Side-chain swaps in a minibinder for an AraC family regulator

The target is an AraC family transcriptional regulator from Paenibacillaceae, possibly a single domain of it: MAFFQDFLTQSAALFQHKKAESDHITSFVFDYVNRHFGSDLSLDIVSAKLNITGAYLSTYFKEKTGTTFTDYINSVRMSKAMELLKDTDLKIQDIAQLVGYYNVASFNRVFKKHSGLTPSEFRRTGSSTD

The starting design is an 83-residue minibinder: NNKKKNGNLKETITKKDLKEIFDRLVKRAEKKGIKPETVEEQEKIEDEVEEIMKDMGFPEYILEDKLNSVGHIMLEMYKKYAQ

A model of the two together, with the target as the first chain:
Amino acid sequence: MAFFQDFLTQSAALFQHKKAESDHITSFVFDYVNRHFGSDLSLDIVSAKLNITGAYLSTYFKEKTGTTFTDYINSVRMSKAMELLKDTDLKIQDIAQLVGYYNVASFNRVFKKHSGLTPSEFRRTGSSTD
Amino acid sequence: NNKKKNGNLKETITKKDLKEIFDRLVKRAEKKGIKPETVEEQEKIEDEVEEIMKDMGFPEYILEDKLNSVGHIMLEMYKKYAQ
């Protein structure tokens, strides 16, 4: 009962958040990150394309979207990594590189924070459960 | 006003900063017995780099933005050092 009502309230907040995403800066970041997640991404690179400072971009993006610039990038990269882990037999280190991490250790750290599992564990449990 | 109130925070990473991060990494990793051979050990090295950057006063948004690249540099340098 209370959980279901809380879920509906959170869903309404999500719609309002999506409307905030339509501003020029956040729309550019969303589009750019989704098109370039496998490449080098940083505040310096993206803020330069917007003609603003990295510090300004960081603050603006967090205030408008509720998530940090880097958390957004990692979220996009993790979604793509999960697809590759389930849909391919690519090596973990190759997936890490394809989704924009310099080395597999960095990828593993972010993946564990995101999913609670190592990439190998995620691949195995996904195969064994459904 | 207003970006200047962050004047004591490290908003850029210099070559001097990279050397300091590495020097601190060596000390911490040797004390803890962390080798750079396995992925699990390399994850611990990145954990140490993150802690060092926090201790050096890098704000969270710089740390988040740069840890992937700085962590990689530190790992590659430590692999050579630990040989």

The site is mostly helical, with some loop residues. The binder's second helix faces the target's Val104 to Lys112. Its third helix runs past the target's Ser42 to Asp44, Ala55, Ser58, Thr68 to Asp71, and the loop around Tyr102. Every structure and outcome here is computed, and nothing has been measured. Each round makes its swaps in the binder, starting from the running best.

Round 1 swaps Glu46 to Gln and Asp65 to Leu, and the design ranks far lower. Glu46, on the second helix, had hydrogen bonded to the target's Ser106 and formed a salt bridge with its Arg109. Asp65, on the third, had hydrogen bonded to the backbone of target Leu43. Gln lacks the charge and Leu cannot accept a hydrogen bond, so either could be responsible. The variant has no reliable pose, and the starting design stays.

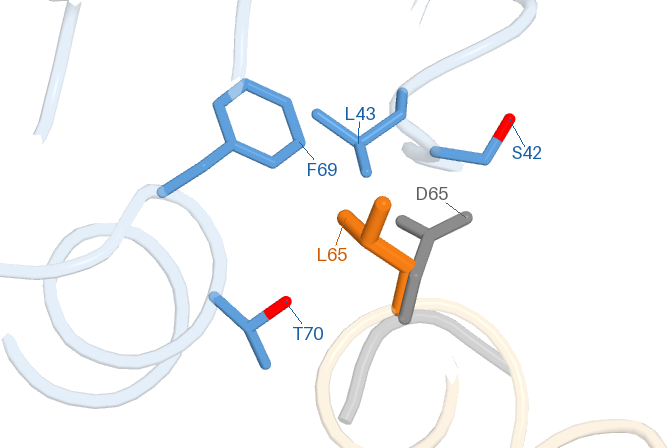
Asp65 to Leu, laid onto the earlier pose near target Ser42 and Leu43, with the old side chain gray, the new one orange and target residues blue. In every panel, a dashed line is a polar contact in that particular model; the text goes by what most predictions agree on, which may be fewer bonds.

Round 2 tries Glu43 to Met with Glu64 to Gln, and computed binding goes up. Met43 gives up the glutamate's hydrogen bond to target Asn108 and salt bridge to Lys112, but still lies against Ala105, Asn108 and Arg109. Gln64 stays on target Thr70, losing a hydrogen bond to Thr68 but also a like-charge clash with Asp71. Nonpolar packing or relief of that repulsion could explain the gain. Both swaps enter the running best.

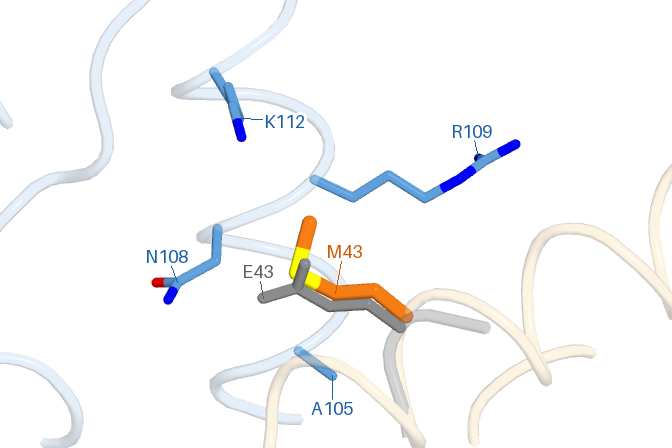
Glu43 to Met beside target Ala105, Asn108, Arg109 and Lys112.

Round 3 pairs Glu11 to Met with Ser69 to Asp, for a predicted loss. Glu11, in a loop, only grazed target Ala55, while Ser69, on the third helix, rested on target Tyr102. Neither replacement holds a steady contact. A carboxylate may sit poorly against that ring, though the two swaps are not separated.

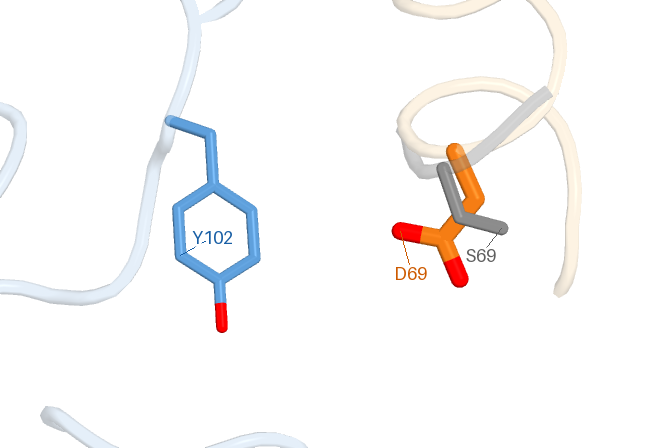
Ser69 to Asp next to target Tyr102.

In round 4, Asp47 to Asn and Tyr61 to Ser send predicted affinity down sharply. Asp47 had paired with target Arg109, and Tyr61 had covered the target's Leu43, Ala55 and Ser58. The variant drops a charge on one helix and a broad aromatic surface on the other, and it finds no dependable placement.

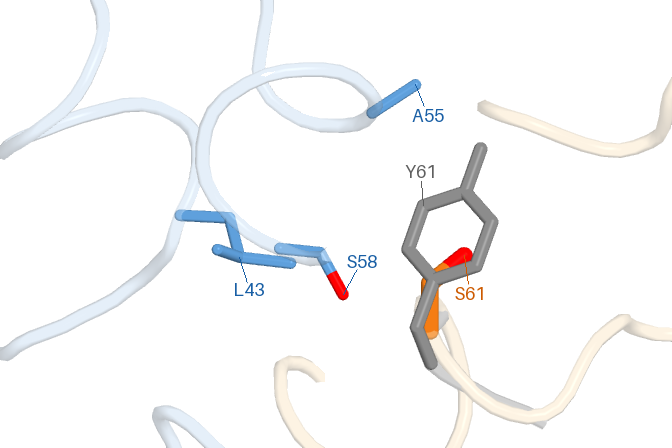
Tyr61 to Ser, laid onto the earlier pose by target Leu43, Ala55 and Ser58.

Round 5, Met43 to Thr plus Asp47 to Ser, is expected to hurt badly. The binder no longer docks convincingly. Short, branched Thr probably cannot match the reach of Met across target Ala105, Asn108 and Arg109, and Ser cannot form the salt bridge to Arg109.

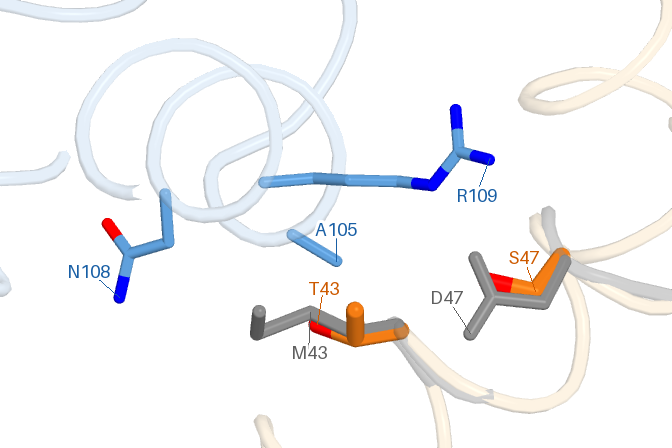
Met43 to Thr and Asp47 to Ser, laid onto the earlier pose near target Ala105, Asn108 and Arg109.

Round 6 changes Gln64 to Asn and Asp65 to Asn, and it ranks much lower, with its pose uncertain. The shorter side chain at 64 may fall short of target Thr70. Asn65 keeps the shape of Asp but loses the charge, which plausibly weakens the hydrogen bond to the backbone of target Leu43.

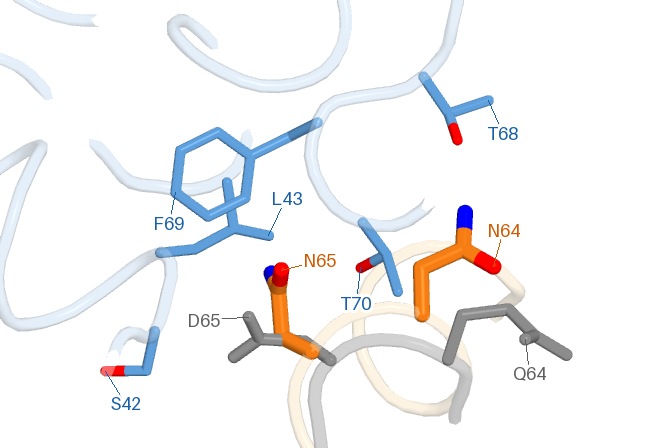
Gln64 to Asn and Asp65 to Asn, laid onto the earlier pose by target Ser42, Leu43, Thr68 and Thr70.

Round 7 swaps Lys66 to Leu alone, a large predicted loss. Lys66, on the third helix, formed a salt bridge with target Asp44, whereas Leu makes no lasting contact with the target. This suggests that the charge pair matters and that a hydrophobic side chain has little to work with here.

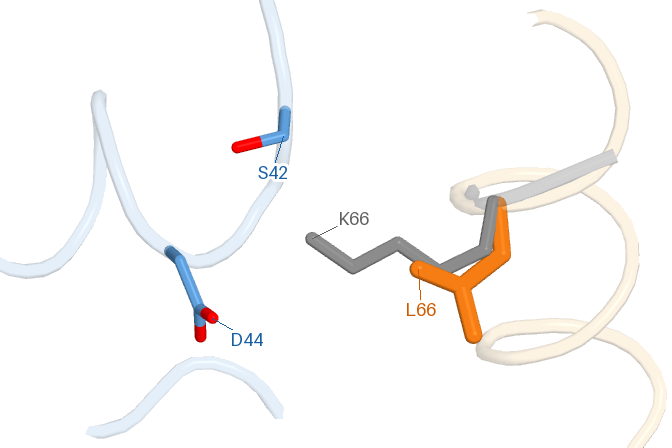
Lys66 to Leu near target Ser42 and Asp44.

With Asp65 to Leu and Asn68 to Tyr in round 8, computed binding drops steeply and no trustworthy pose emerges. Leu again removes the acceptor for the backbone of target Leu43. Asn68 had hydrogen bonded to the backbone of target Gly100 and nestled against Tyr101 and Tyr102, where another ring may be too bulky. The cost cannot be assigned to either swap.

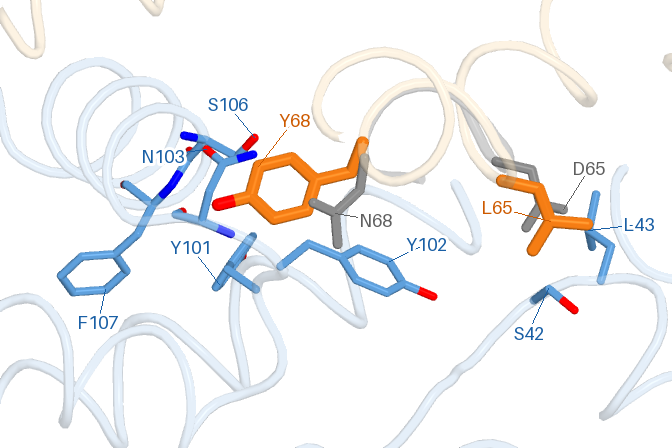
Asp65 to Leu and Asn68 to Tyr, laid onto the earlier pose near target Ser42, Leu43, Tyr101 and Tyr102.

Round 9 shortens Glu50 to Asp on the second helix, and the design ranks far lower. The salt bridge to target Arg109 survives, while binder Asn68 loses its hydrogen bond to target Gly100. The shorter acid may pull the binder out of position, but the contacts do not really explain so large a drop.

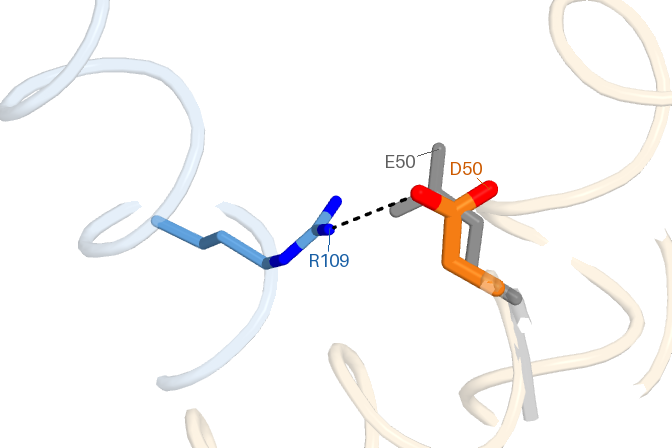
Glu50 to Asp beside target Arg109.

Round 10 combines Glu46 to Gln with Glu50 to Ser, and predicted affinity falls a long way. Both glutamates had formed salt bridges with target Arg109. Neutralizing them leaves Asp47 as the remaining acid of that cluster, which may be why the binder has no settled pose.

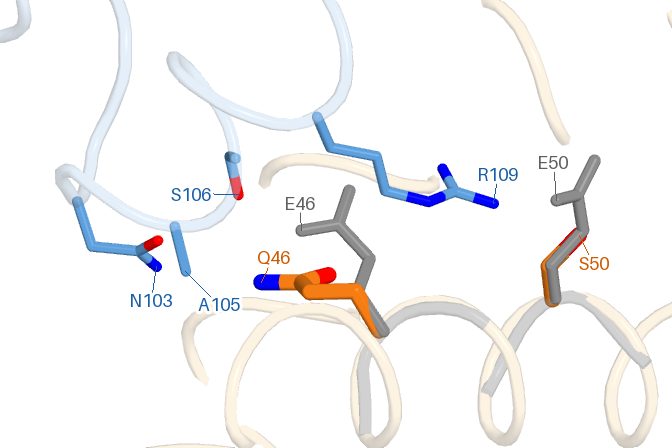
Glu46 to Gln and Glu50 to Ser, laid onto the earlier pose by target Ser106 and Arg109.

Round 11 lengthens Asp65 to Glu, another large predicted loss. Glu hydrogen bonds to target Ser42 instead of the Leu43 backbone, and its charge ends up close to target Asp44. Binder Lys66 also loses its salt bridge to that aspartate. The extra methylene apparently carries the carboxylate from a backbone partner toward a repulsive neighbor.

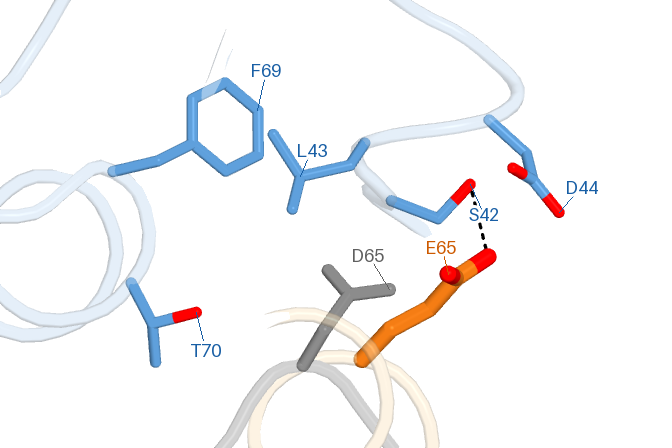
Asp65 to Glu near target Ser42, Leu43 and Asp44.

Round 12, Met43 to Pro, ranks much lower and cannot be placed with confidence. Pro lacks the long side chain that lay across target Ala105, Asn108 and Arg109. It also has no backbone NH, so it may distort the second helix just ahead of the acidic cluster.

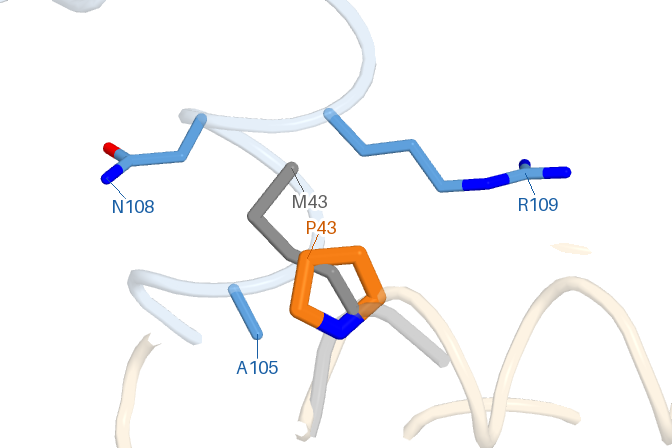
Met43 to Pro, laid onto the earlier pose by target Ala105, Asn108 and Arg109.

In round 13, Met43 to Ala makes computed binding go down heavily, again without a reliable pose. Ala is comfortable in helices, so the likelier cause is lost packing on the target. Thr, Pro and Ala are all short, while both Met and the original Glu reach across this patch.

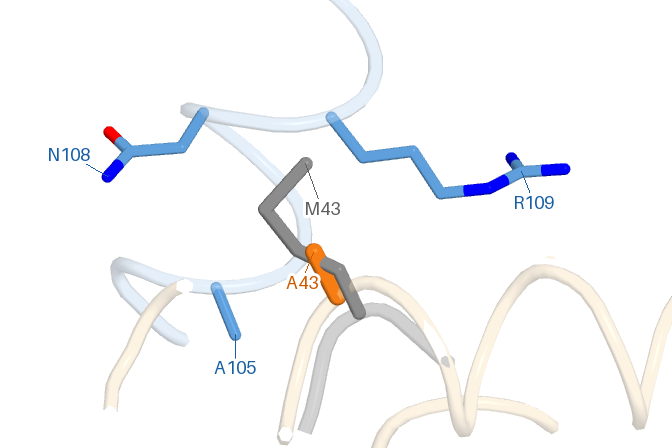
Met43 to Ala with target Ala105, Asn108 and Arg109.

Round 14 swaps Asp47 to Asn and Asn68 to Asp, which is expected to hurt a great deal. Asn47 keeps a hydrogen bond to target Arg109 in place of the salt bridge. Asp68 still touches target Tyr102 but loses Tyr101 and the bond to Gly100. Either the weaker arginine pairing or a charge beside the tyrosines could be at fault.

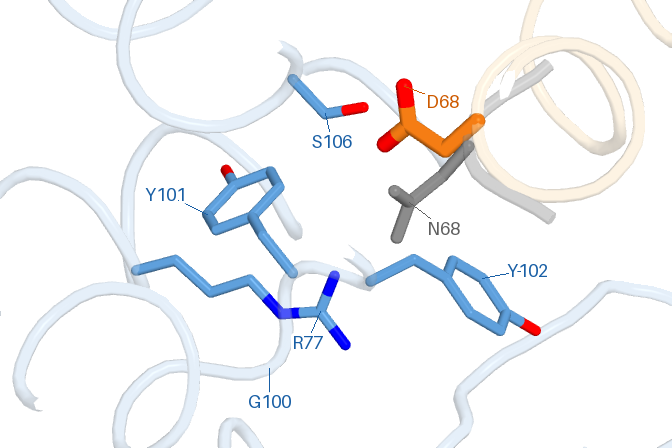
Asn68 to Asp near target Gly100, Tyr101 and Tyr102.

Round 15 tries Asn68 to Gln, and predicted affinity rises. Gln still lies against target Tyr101 and Tyr102 but makes no hydrogen bond to Gly100, so that bond looks dispensable, and its loss is a weak explanation for earlier drops. The longer neutral amide may fit the rings better, although no new partner accounts for the gain. Gln68 joins Met43 and Gln64 in the running best.

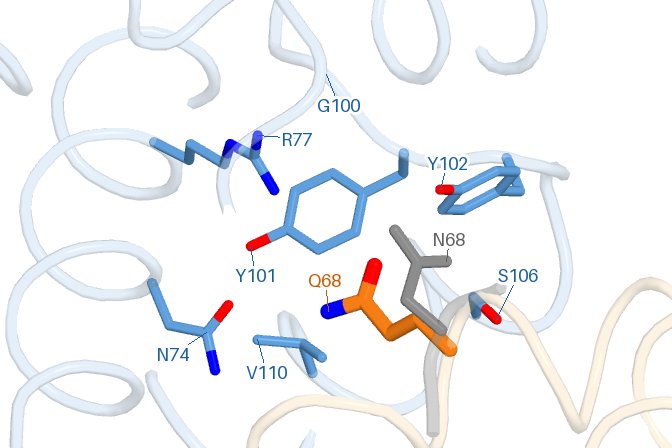
Asn68 to Gln near target Gly100, Tyr101 and Tyr102.

Round 16 swaps Ser69 to Leu, and the design ranks far lower, with no dependable pose. Leu might seem a natural partner for target Tyr102, but Ser already touches that ring. There is probably little room for anything larger, which would also fit the result with Asp.

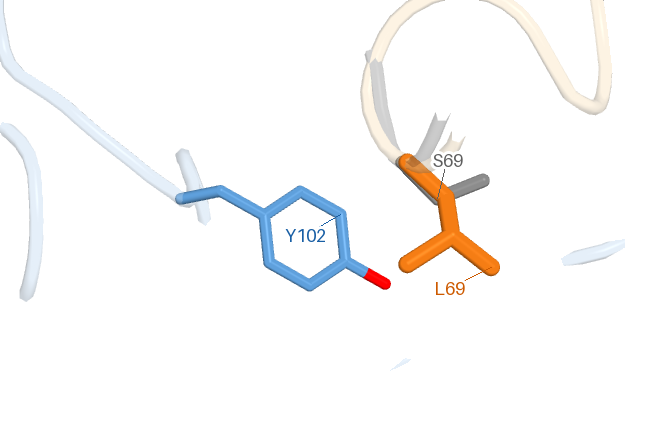
Ser69 to Leu next to target Tyr102.

Round 17 makes Glu37 to Asp together with Ser69 to Leu, for a large predicted loss and another uncertain pose. Glu37 sits in a loop with no steady target contact, and shortening it brings no rescue. Leu69 alone already gives a drop of this kind, so crowding at target Tyr102 is the simplest reading.

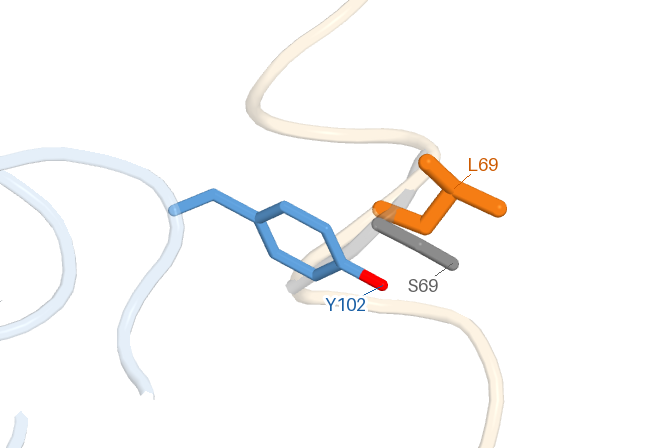
Ser69 to Leu beside target Tyr102.

The best design overall comes from round 15 and carries Glu43 to Met, Glu64 to Gln and Asn68 to Gln: NNKKKNGNLKETITKKDLKEIFDRLVKRAEKKGIKPETVEEQMKIEDEVEEIMKDMGFPEYILQDKLQSVGHIMLEMYKKYAQ

It ranks far higher than the start, and its predicted interface is confident. In this model, Gln64 also hydrogen bonds to target Thr68.

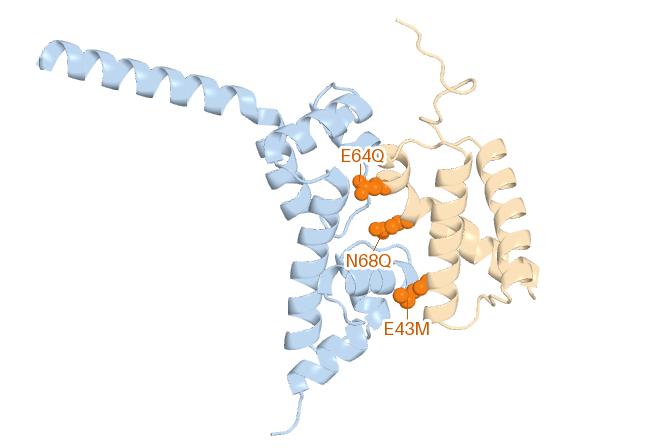
The final complex, with the target pale blue, the binder pale orange and side chains that differ from the start as orange spheres.

On the binder's second helix, the predictions favor a long side chain such as Met at 43, lying across target Ala105, Asn108 and Arg109, with binder Val39 packing alongside. They also favor Glu46, Asp47 and Glu50 gathered around target Arg109. Length matters at 50, while the other two acids were changed only in combination with other swaps.

On the third helix, they favor Asp65 against the backbone of target Leu43, Lys66 opposite target Asp44, a neutral Gln68 on the tyrosine pair, and a small Ser69 at target Tyr102. Gln64 near target Asp71 and Tyr61 over target Leu43, Ala55 and Ser58 belong to the favored design, though neither was tested alone. His72, never swapped, touches target Tyr102 and hydrogen bonds to Asn103.

The changes to avoid, by these predictions, are short residues or Pro at 43, neutralizing the acidic cluster, Leu in place of Lys66, and extra bulk at 69. Keeping the charge is no guarantee either, since both Asp at 50 and Glu at 65 rank far lower.